Reading an antibody interface on a MazG-like domain

An aspartate on the face of a helix, with a lysine one turn away and further acidic side chains nearby, is the landmark of this site. The target is an NTP pyrophosphohydrolase MazG-like domain-containing protein from Bacteria candidate phyla, and the binder is an antibody Fv.

Target sequence: MSQRFDDMMKRATAVRDHYTELQVKNGHATWAPKDRMAGFVADVGDLSKLIMVKNGLRSGPEAIDSKLAHELSDCLWSVMVLADELGVDLENAFNRTMDELHERIEKEKANS

Starting Fv: VH: QVQLVQSGAEVKKPGSSVKVSCKASGGTFSGFSIGWVRQAPGQGLEWMGVINLEYDIADYPQRFQGRVTITADESTATAYMELRSLRSDDTAVYYCARGPKGKFGGRNYDYWGQGTLVTVSS VL: DIQMTQSPSSLSASVGDRVTITCRASDMIVFALNWYQHKPGEAPKLLIYSTDYLYTGVPSRFSGSGSGTDFTLTINNLQPEDFATYYCQQDFLGKISFGGGTKVEIK

The two are predicted to dock like this:
Amino acid sequence: MSQRFDDMMKRATAVRDHYTELQVKNGHATWAPKDRMAGFVADVGDLSKLIMVKNGLRSGPEAIDSKLAHELSDCLWSVMVLADELGVDLENAFNRTMDELHERIEKEKANS
Amino acid sequence: QVQLVQSGAEVKKPGSSVKVSCKASGGTFSGFSIGWVRQAPGQGLEWMGVINLEYDIADYPQRFQGRVTITADESTATAYMELRSLRSDDTAVYYCARGPKGKFGGRNYDYWGQGTLVTVSS
Amino acid sequence: DIQMTQSPSSLSASVGDRVTITCRASDMIVFALNWYQHKPGEAPKLLIYSTDYLYTGVPSRFSGSGSGTDFTLTINNLQPEDFATYYCQQDFLGKISFGGGTKVEIK
């Protein structure tokens, strides 16, 4: 179970390491978590626009579904890399959060 | 090695439109963002909008929404900015600029075109 | 919209001086801020990106700092080529704004 998530994390960090090599080659500073966050916020802006196009709220480019899949993958990559750099065990944090939310929702249903 | 070469100066009458081109050479075009920034005489830098070439999606500040259109042609490595319903206070130098590719963070502009003077006079 | 308030609007300085320019955001920006140098007749040039990182080829006498709403560009040992107008710039969710600029003039 956790092996698949661990393999995906390794793929994400390997891509991060390749980007770091490119940044060094081009004479750029490597990114800290704050820089990762700045990039992620820009990607969220792009995702928002692509969703508007998909839902017919603005006109936009062709191939919207493949662009959405790509941008969703970019957003996931940013979260995974941030978690790694901040020392967060993302799989455990996710599963724990889902359990806590499930319990809260069940309690809210029972009280109604 | 990346160069952004803009179209030449233009003189326009109020109420007309202008379309400025920005051709990239000496590097890749696809996947970058191309922004447009102007400076009126005695004024600061004013952002006019951007096109994200990875997704072919443009965005504009609210005050230019509806009056400006930014497009790109990948086959010619050229971006365009069209400003409609020109007024005398649109007289300015118009710059195109290239932002970083993909996941390199927020939009900063490290390569700039030479600028295009647009004069709007009656 | 995030507005950037830059101060001072102009300042006079001598070669060798230390110059400090500030930029304040109208709302907290947790992320990177950029600085540009602009001389008449030339395109703007990127100096600092991501708040404190020097762009390639920029002299080490330039530095950036700050966080949240308050950001600073510092020029140590001001040189004759540093007399120019300086602009801060932010990007949030794909929307960009510039500060009003600070003109650095010879005293």
């Amino acid at each position: 179970m956790s092996q698949r998530f661990d393999d995906m994390m390794k793929r994400a960090t390997a891509v991060r390491d390749h980007y770091t090599e490119l940044q060094v080659k081009n004479g750029h500073a490597t990114w800290a978590p704050k820089d990762r966050m700045a990039g992620f916020v820009a990607d969220v802006g792009d995702l928002s626009k692509l969703i508007m196009v998909k839902n017919g709220l603005r006109s936009g480019p062709e191939a919207i579904d493949s662009k959405l899949a790509h941008e969703l993958s970019d957003c996931l990559w940013s979260v995974m890399v941030l978690a790694d750099e901040l020392g967060v065990d993302l799989e455990n944090a996710f599963n724990r959060t889902m359990d806590e939310l499930h319990e809260r929702i069940e309690k809210e249903k029972a009280n109604s | 090695q990346v160069q952004l070469v803009q179209s030449g100066a233009e003189v326009k009458k109020p109420g007309s439109s202008v379309k400025v081109s920005c051709k990239a050479s000496g590097g890749t075009f696809s996947g970058f963002s191309i922004g447009w920034v102007r400076q009126a005489p005695g004024q600061g830098l004013e952002w006019m909008g951007v096109i994200n070439l990875e997704y072919d999606i443009a965005d504009y500040p609210q005050r230019f929404q509806g009056r400006v259109t930014i497009t790109a042609d990948e086959s010619t490595a050229t971006a365009y900015m069209e400003l409609r319903s020109l007024r005398s206070d649109d007289t300015a130098v118009y710059y195109c600029a290239r932002g970083p590719k993909g996941k390199f963070g927020g939009r900063n502009y490290d390569y700039w075109g030479q600028g295009t003077l647009v004069t709007v006079s009656s | 919209d995030i507005q950037m308030t830059q101060s001072p609007s102009s300042l006079s300085a001598s070669v060798g001086d230390r110059v400090t320019i500030t930029c304040r955001a109208s709302d907290m920006i947790v992320f990177a801020l950029n600085w540009y140098q602009h001389k008449p007749g030339e395109a703007p040039k990127l100096l600092i990106y991501s708040t404190d990182y020097l762009y390639t080829g920029v002299p080490s006498r330039f530095s950036g700092s700050g966080s949240g709403t308050d950001f600073t560009l510092t020029i140590n040992n001001l040189q004759p080529e540093d007399f120019a107008t300086y602009y801060c710039q932010q990007d949030f969710l794909g929307k960009i704004s510039f500060g009003g600029g600070t003109k650095v003039e010879i005293k």

Every structure and every effect on binding described here comes from computation, and none has been measured. Numbering runs sequentially along each chain, without an antibody numbering scheme. Binder residues are labelled VH or VL.

The landmark is target D46, which the starting model engages through VH N52 and VH R107. CDR-H2 lies across target K49, L50, K67, H70 and E71, while CDR-H3 reaches target Y19, D74 and W77. VL covers the target loop around A29 and the helix from K34 to G45. Each variant is built on the incumbent, the best design so far, and compared with it.

Variant 1. VH G106R + VL S50Q + VL D52R gives a large predicted loss. In the incumbent, VL D52 forms a salt bridge with target K34, the backbone of VL S50 hydrogen-bonds to that lysine, and VH G106 grazes target A38. The variant cannot be placed reliably, so its contacts are unknown. Arginine facing a lysine could turn attraction into repulsion, although the added bulk at the other positions may also matter.

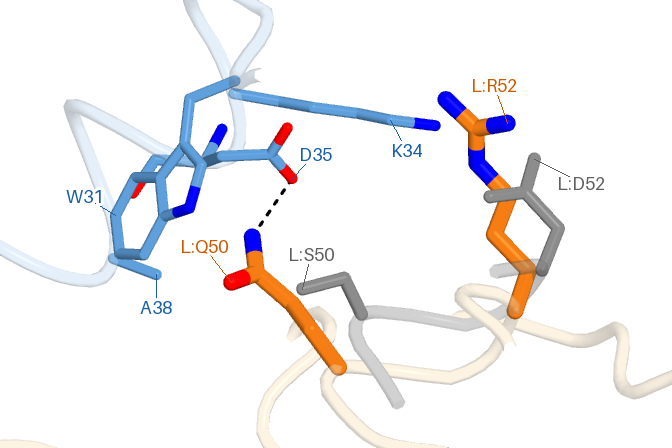
VL S50Q + VL D52R near target W31, K34, D35 and A38, with old side chains in gray, new ones in orange and target residues in blue. In every panel, a dashed line is a polar contact in that particular model; the text goes by what most predictions agree on, which may be fewer bonds.

Variant 2. VL Y49A + VL D52K is predicted to be harmful. VL Y49, a framework residue, hydrogen-bonds to the backbone of target A29, which alanine's methyl group cannot do. Lysine at VL 52 again replaces the partner of target K34 with a like charge. No trustworthy complex emerges, and either mutation could be responsible.

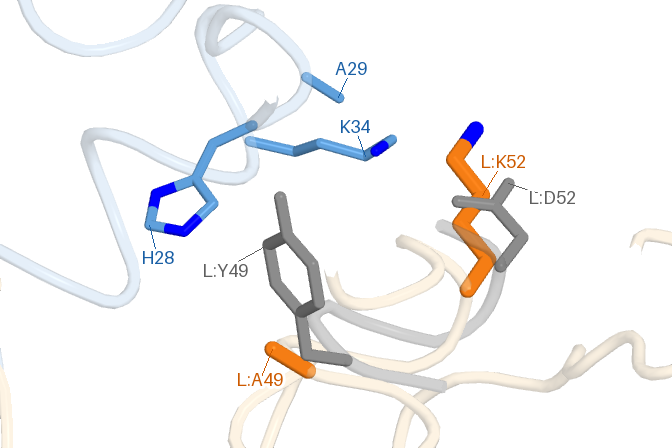
VL Y49A + VL D52K beside target H28, A29 and K34.

Variant 3. With VH Y55Q + VH K103E + VL F92W, predicted binding is sharply reduced. VH Y55 rests against target D46, L50, K67 and E71 and hydrogen-bonds to H70 and E71; glutamine is polar but lacks that broad ring. VH K103 pairs with target D74, which glutamate would be expected to repel, and VL F92 touches target V41. With the new binding mode unresolved, the loss cannot be divided among the mutations.

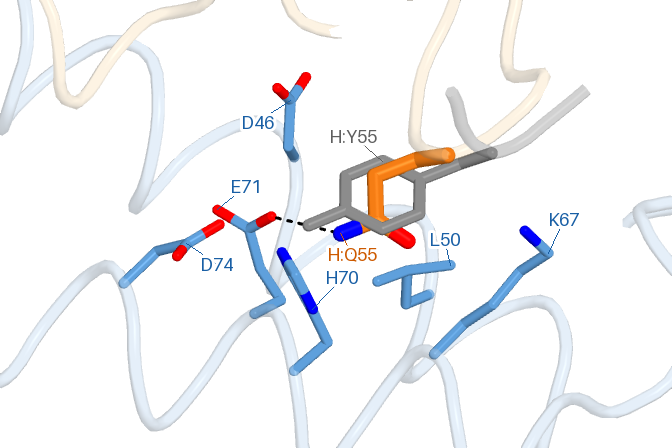
VH Y55Q among target D46, L50, K67, H70, E71 and D74.

Variant 4. The predicted effect of VH N52K + VH D56R is negative. VH N52 hydrogen-bonds to target D46, and VH D56 lies at the edge of target P61 and K67. A lysine near an aspartate looks attractive, but it may be too long for this spot, and the arginine brings positive charge toward target K67. Both explanations are tentative, because the variant has no dependable pose.

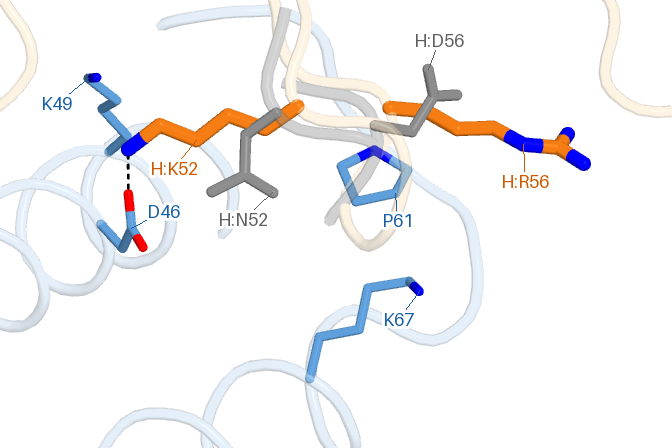
VH N52K + VH D56R near target D46, K49, P61 and K67.

Variant 5. VH E54F + VL F31Y + VL S50R is predicted to bind more weakly. VH E54 hydrogen-bonds to target H70 while sitting close to the like charge of D74, so phenylalanine would remove a bond along with a possible repulsion. VL F31 contacts target M37, and arginine at VL 50 would put a long cation beside target K34. The model of this complex is too uncertain to say which matters.

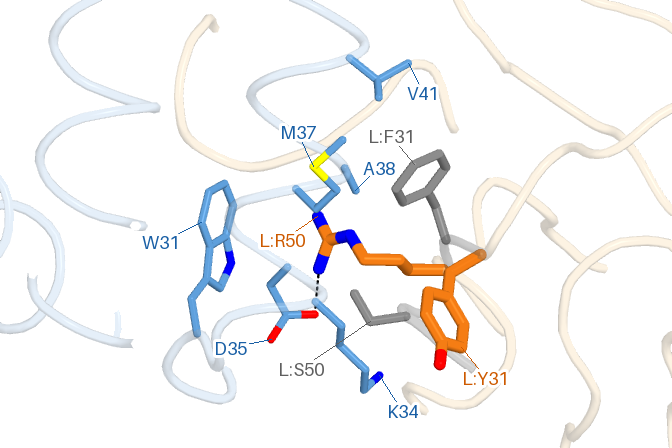
VL F31Y + VL S50R with target K34, D35, M37 and V41.

Variant 6. VH E54W + VL D52E + VL L93E is predicted to be very harmful. VL L93 covers target V41, V44 and G45, a nonpolar patch where a carboxylate would probably be poorly solvated. The other mutations put a large ring next to target H70 and lengthen the acid that pairs with target K34. Again there is no credible pose against which to check these ideas.

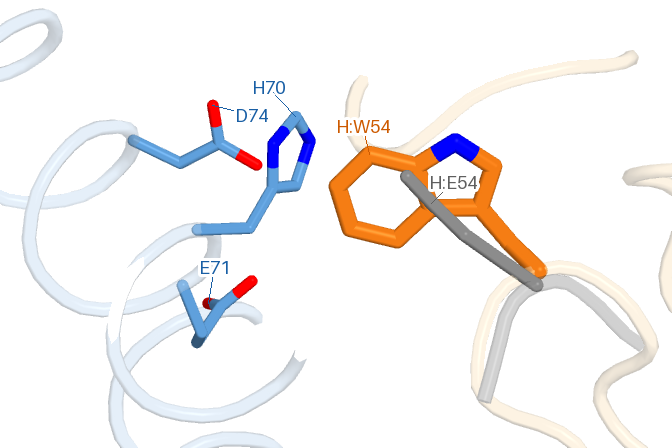
VH E54W beside target H70, E71 and D74.

Variant 7. A large predicted loss follows VH Y55D + VH F104Y + VH G106S. Aspartate at VH 55 gives up the ring and would bring negative charge toward target D46 and E71. VH F104, which lies against target Y19, Q23 and W31, acquires a hydroxyl, and VH 106 grows slightly beside target A38. The aspartate is the likeliest cause on chemical grounds, but the variant's placement is unreliable.

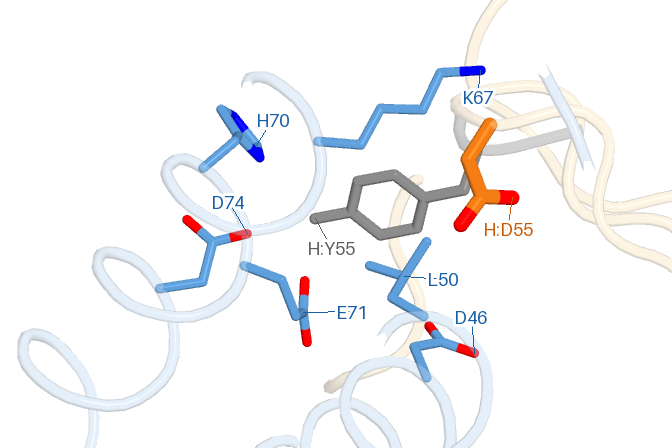
VH Y55D, with the variant laid onto the earlier design's pose, among target D46, L50, K67, H70 and E71.

Variant 8. VH N52L + VH D56E leaves predicted binding essentially unchanged. Leucine trades the hydrogen bond to target D46 for packing against it, and the longer glutamate reaches target K67 to form a salt bridge. Elsewhere, the backbone of VH K103 bonds to target D43, while VH Y55 loses touch with target D46. Gains and losses may cancel, and the starting design remains the incumbent.

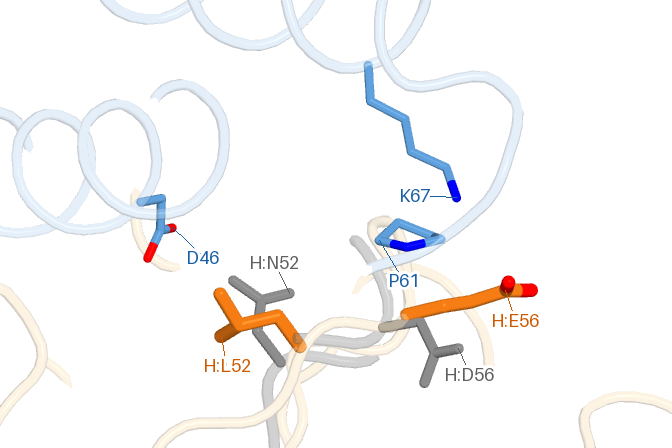
VH N52L + VH D56E with target D46, P61 and K67.

Variant 9. VH S33Y + VH G106P + VL Y53K yields a predicted gain. VH S33 has no stable contact, whereas tyrosine is long enough to hydrogen-bond to target D46, though VH Y55 stops packing there. Proline fits against target A38, which glycine only brushes, and may stiffen CDR-H3. VL K53 keeps the contact with target A29 and adds a salt bridge to D35, despite nearing the like charge of K34. Each could contribute, and all three mutations are carried forward.

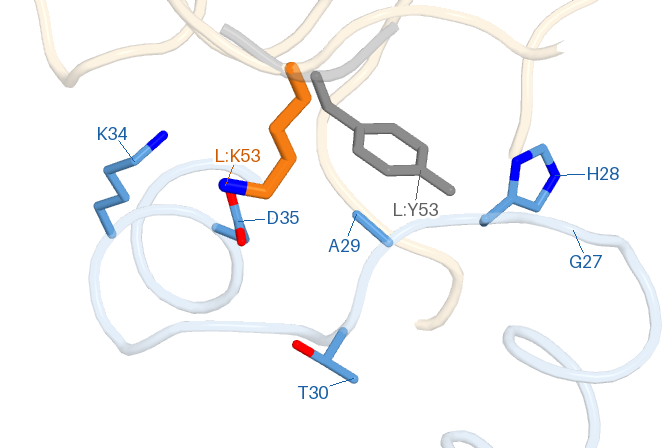
VL Y53K beside target A29, T30, K34 and D35.

Variant 10. VH K101R + VH N108R is predicted to be helpful. In the incumbent, VH K101 forms salt bridges with target D43, E71 and D74. Arginine, whose guanidinium group offers hydrogen bonds in several directions, keeps these and adds D46. The backbones of VH G102 and VH K103 now bond to target D43, and VH Y33 packs against D46, while VL Y49 and VL T56 lose hydrogen bonds to the target loop. VH R108 merely skims target W31, so R101 is the more plausible, though unproven, source of the gain. This variant becomes the incumbent.

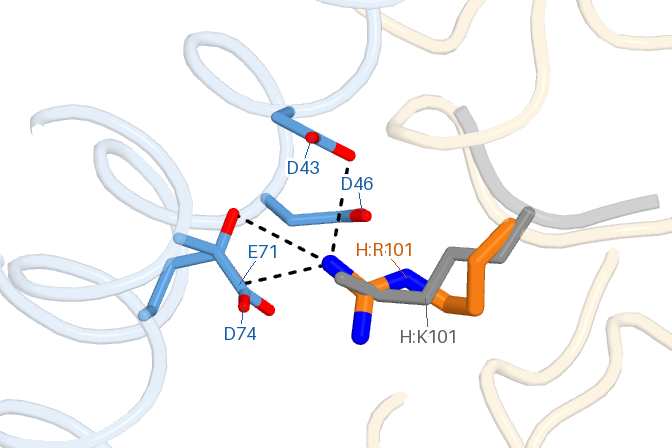
VH K101R among target D43, D46, E71 and D74.

Variant 11. VH I57Y + VH F104Y + VH P106H is predicted to bind much more weakly. Tyrosine at VH 57 keeps target K49 but loses R58, and VH Y104 touches target Y19 as phenylalanine does. Histidine at VH 106 meets target D35 instead of W31 and A38. The backbone bonds from VH G102 and VH K103 to target D43 disappear, which suggests that the larger side chains unseat CDR-H3.

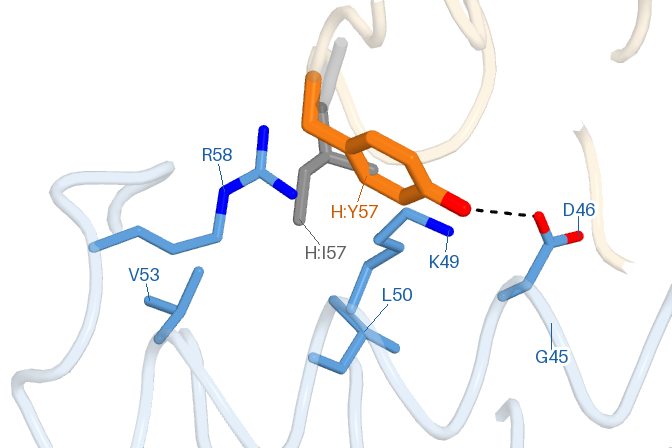
VH I57Y near target D46, K49, L50 and R58.

Variant 12. With VL I96A alone, predicted binding is improved. Neither isoleucine nor alanine makes a lasting contact with the target. VL K53 is no longer close to the like charge of target K34, but VL D52 now approaches that of target D35, so the contacts do not explain the gain. A smaller side chain may let neighbouring loops settle differently. VL A96 joins the incumbent.

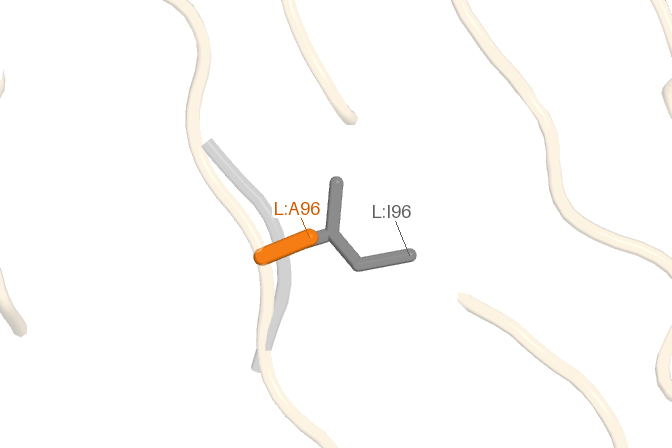
VL I96A, with no target residue close enough to be drawn.

Variant 13. For VH G102I, the predicted effect is strongly negative. Glycine's backbone hydrogen-bonds to target D43, whereas isoleucine makes no persistent contact. Its neighbours VH R101 and VH K103 also let go of D43, and VH Y33 stops packing on target D46. Here a single mutation is responsible, and a reasonable inference is that the loop needs glycine's small size or backbone freedom to approach D43.

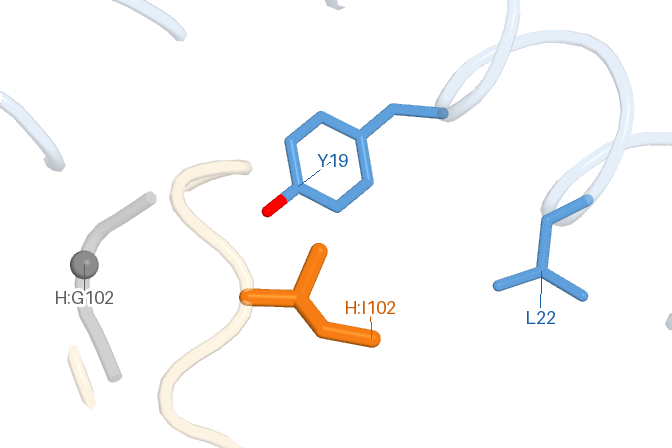
VH G102I, with the old binder laid onto the new pose, near target Y19 and L22.

Variant 14. VH K103L + VH R107P is predicted to be harmless, but brings no clear gain. Leucine still lies against target D74 and W77, without the salt bridge to D74, and the bonds from VH 101 to 103 to target D43 are lost. VH R107 has no stable contact in the incumbent, whereas proline packs against target A38 and A42. That packing, with a new hydrogen bond from VL Y49 to target W31, may offset the losses. The incumbent stays.

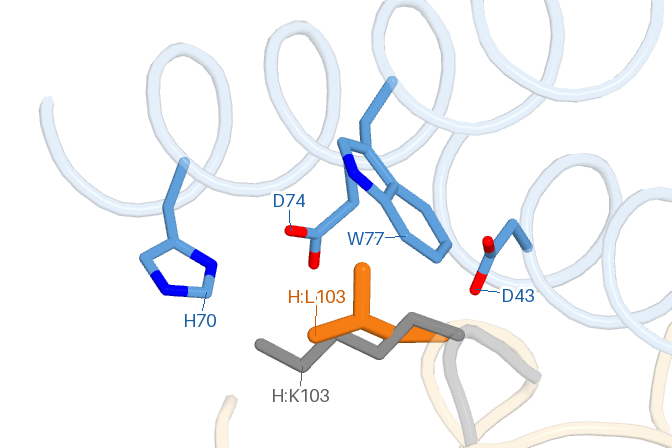
VH K103L with target D43, H70, D74 and W77.

Variant 15. VH D56N + VH F104Y + VL D52M produces a predicted loss. Methionine still touches target K34 but cannot form the salt bridge, and VL S50 loses a hydrogen bond to the same lysine. VH N56 remains peripheral, and VH Y104 keeps target Y19, though VH P106 slips off target A38. Weaker pairing with K34 is a plausible cause, but VH F104Y has also appeared only in losing combinations.

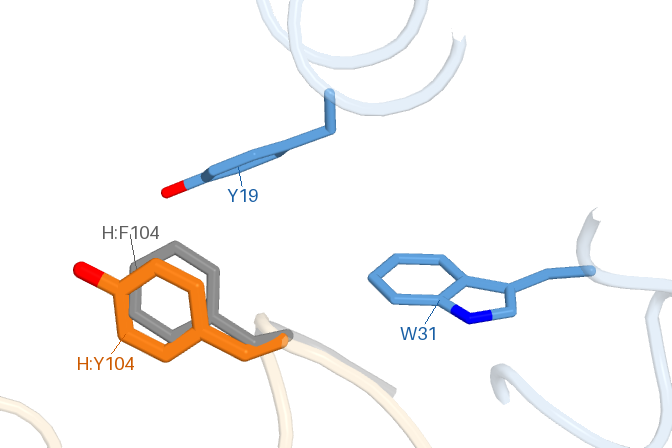
VH F104Y beside target Y19 and W31.

Variant 16. Predicted binding is reduced by VH Y55H + VH P106G + VL L54Q. Histidine keeps much of the tyrosine's packing and a hydrogen bond to target E71, but loses the bonds to K67 and H70. Glycine only skirts the surface that proline fills at target W31, D35 and A38, and the CDR-H3 backbone again releases target D43. VL 54 has no regular contact in either form, so the VH mutations are the likelier causes.

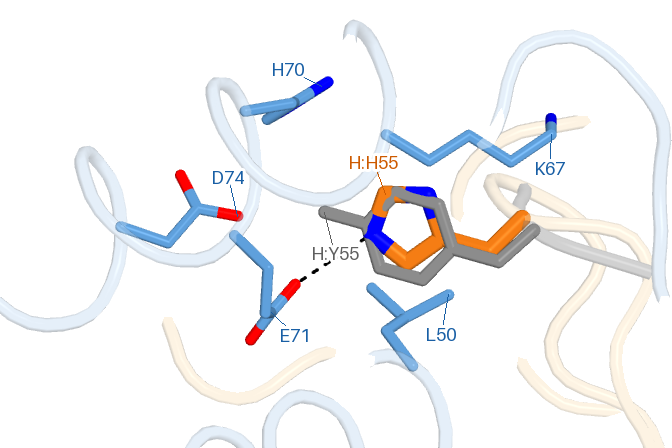
VH Y55H among target L50, K67, H70, E71 and D74.

The best design overall is variant 12, carrying VH S33Y + VH K101R + VH G106P + VH N108R + VL Y53K + VL I96A. It is predicted to bind much more tightly than the starting Fv, and its interface is modelled with confidence.

Final Fv: VH: QVQLVQSGAEVKKPGSSVKVSCKASGGTFSGFYIGWVRQAPGQGLEWMGVINLEYDIADYPQRFQGRVTITADESTATAYMELRSLRSDDTAVYYCARGPRGKFGPRRYDYWGQGTLVTVSS VL: DIQMTQSPSSLSASVGDRVTITCRASDMIVFALNWYQHKPGEAPKLLIYSTDKLYTGVPSRFSGSGSGTDFTLTINNLQPEDFATYYCQQDFLGKASFGGGTKVEIK

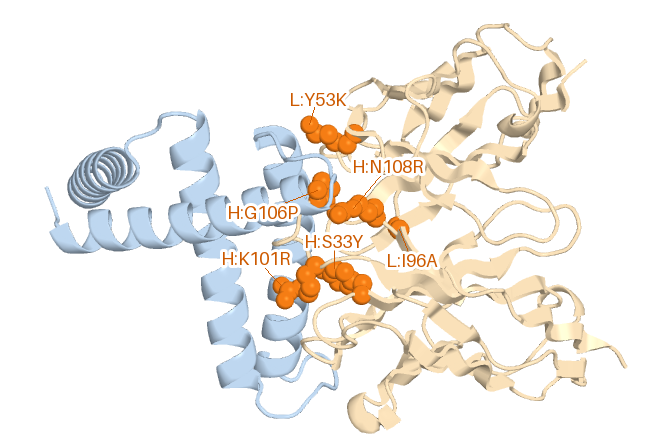
The whole final complex, with the target in pale blue, the binder in pale orange and the side chains that differ from the start as orange spheres.

The predictions favor a binder that answers the acidic cluster of target D43, D46, E71 and D74 with arginine at VH 101, followed by glycine at VH 102, where the backbone meets D43. They favor tyrosine at VH 33 for target D46, tyrosine at VH 55 for the surface from target L50 to E71, and a compact proline at VH 106 over target A38. On VL, the preferred designs pair aspartate at 52 with target K34 and lysine at 53 with target D35, keep nonpolar residues at 31, 92 and 93 over target M37, V41 and V44, and have alanine at 96. VH 52, 56, 103 and 107 appear to allow some change, at least in the pairs tried.

The clearest thing to avoid is a bulky, branched side chain at VH 102. On the weaker evidence of combined mutations, the predictions also disfavor replacing VH Y55 or VL D52, putting large residues at VH 106, adding a hydroxyl to VH F104, and placing an acid at VH 103 or VL 93.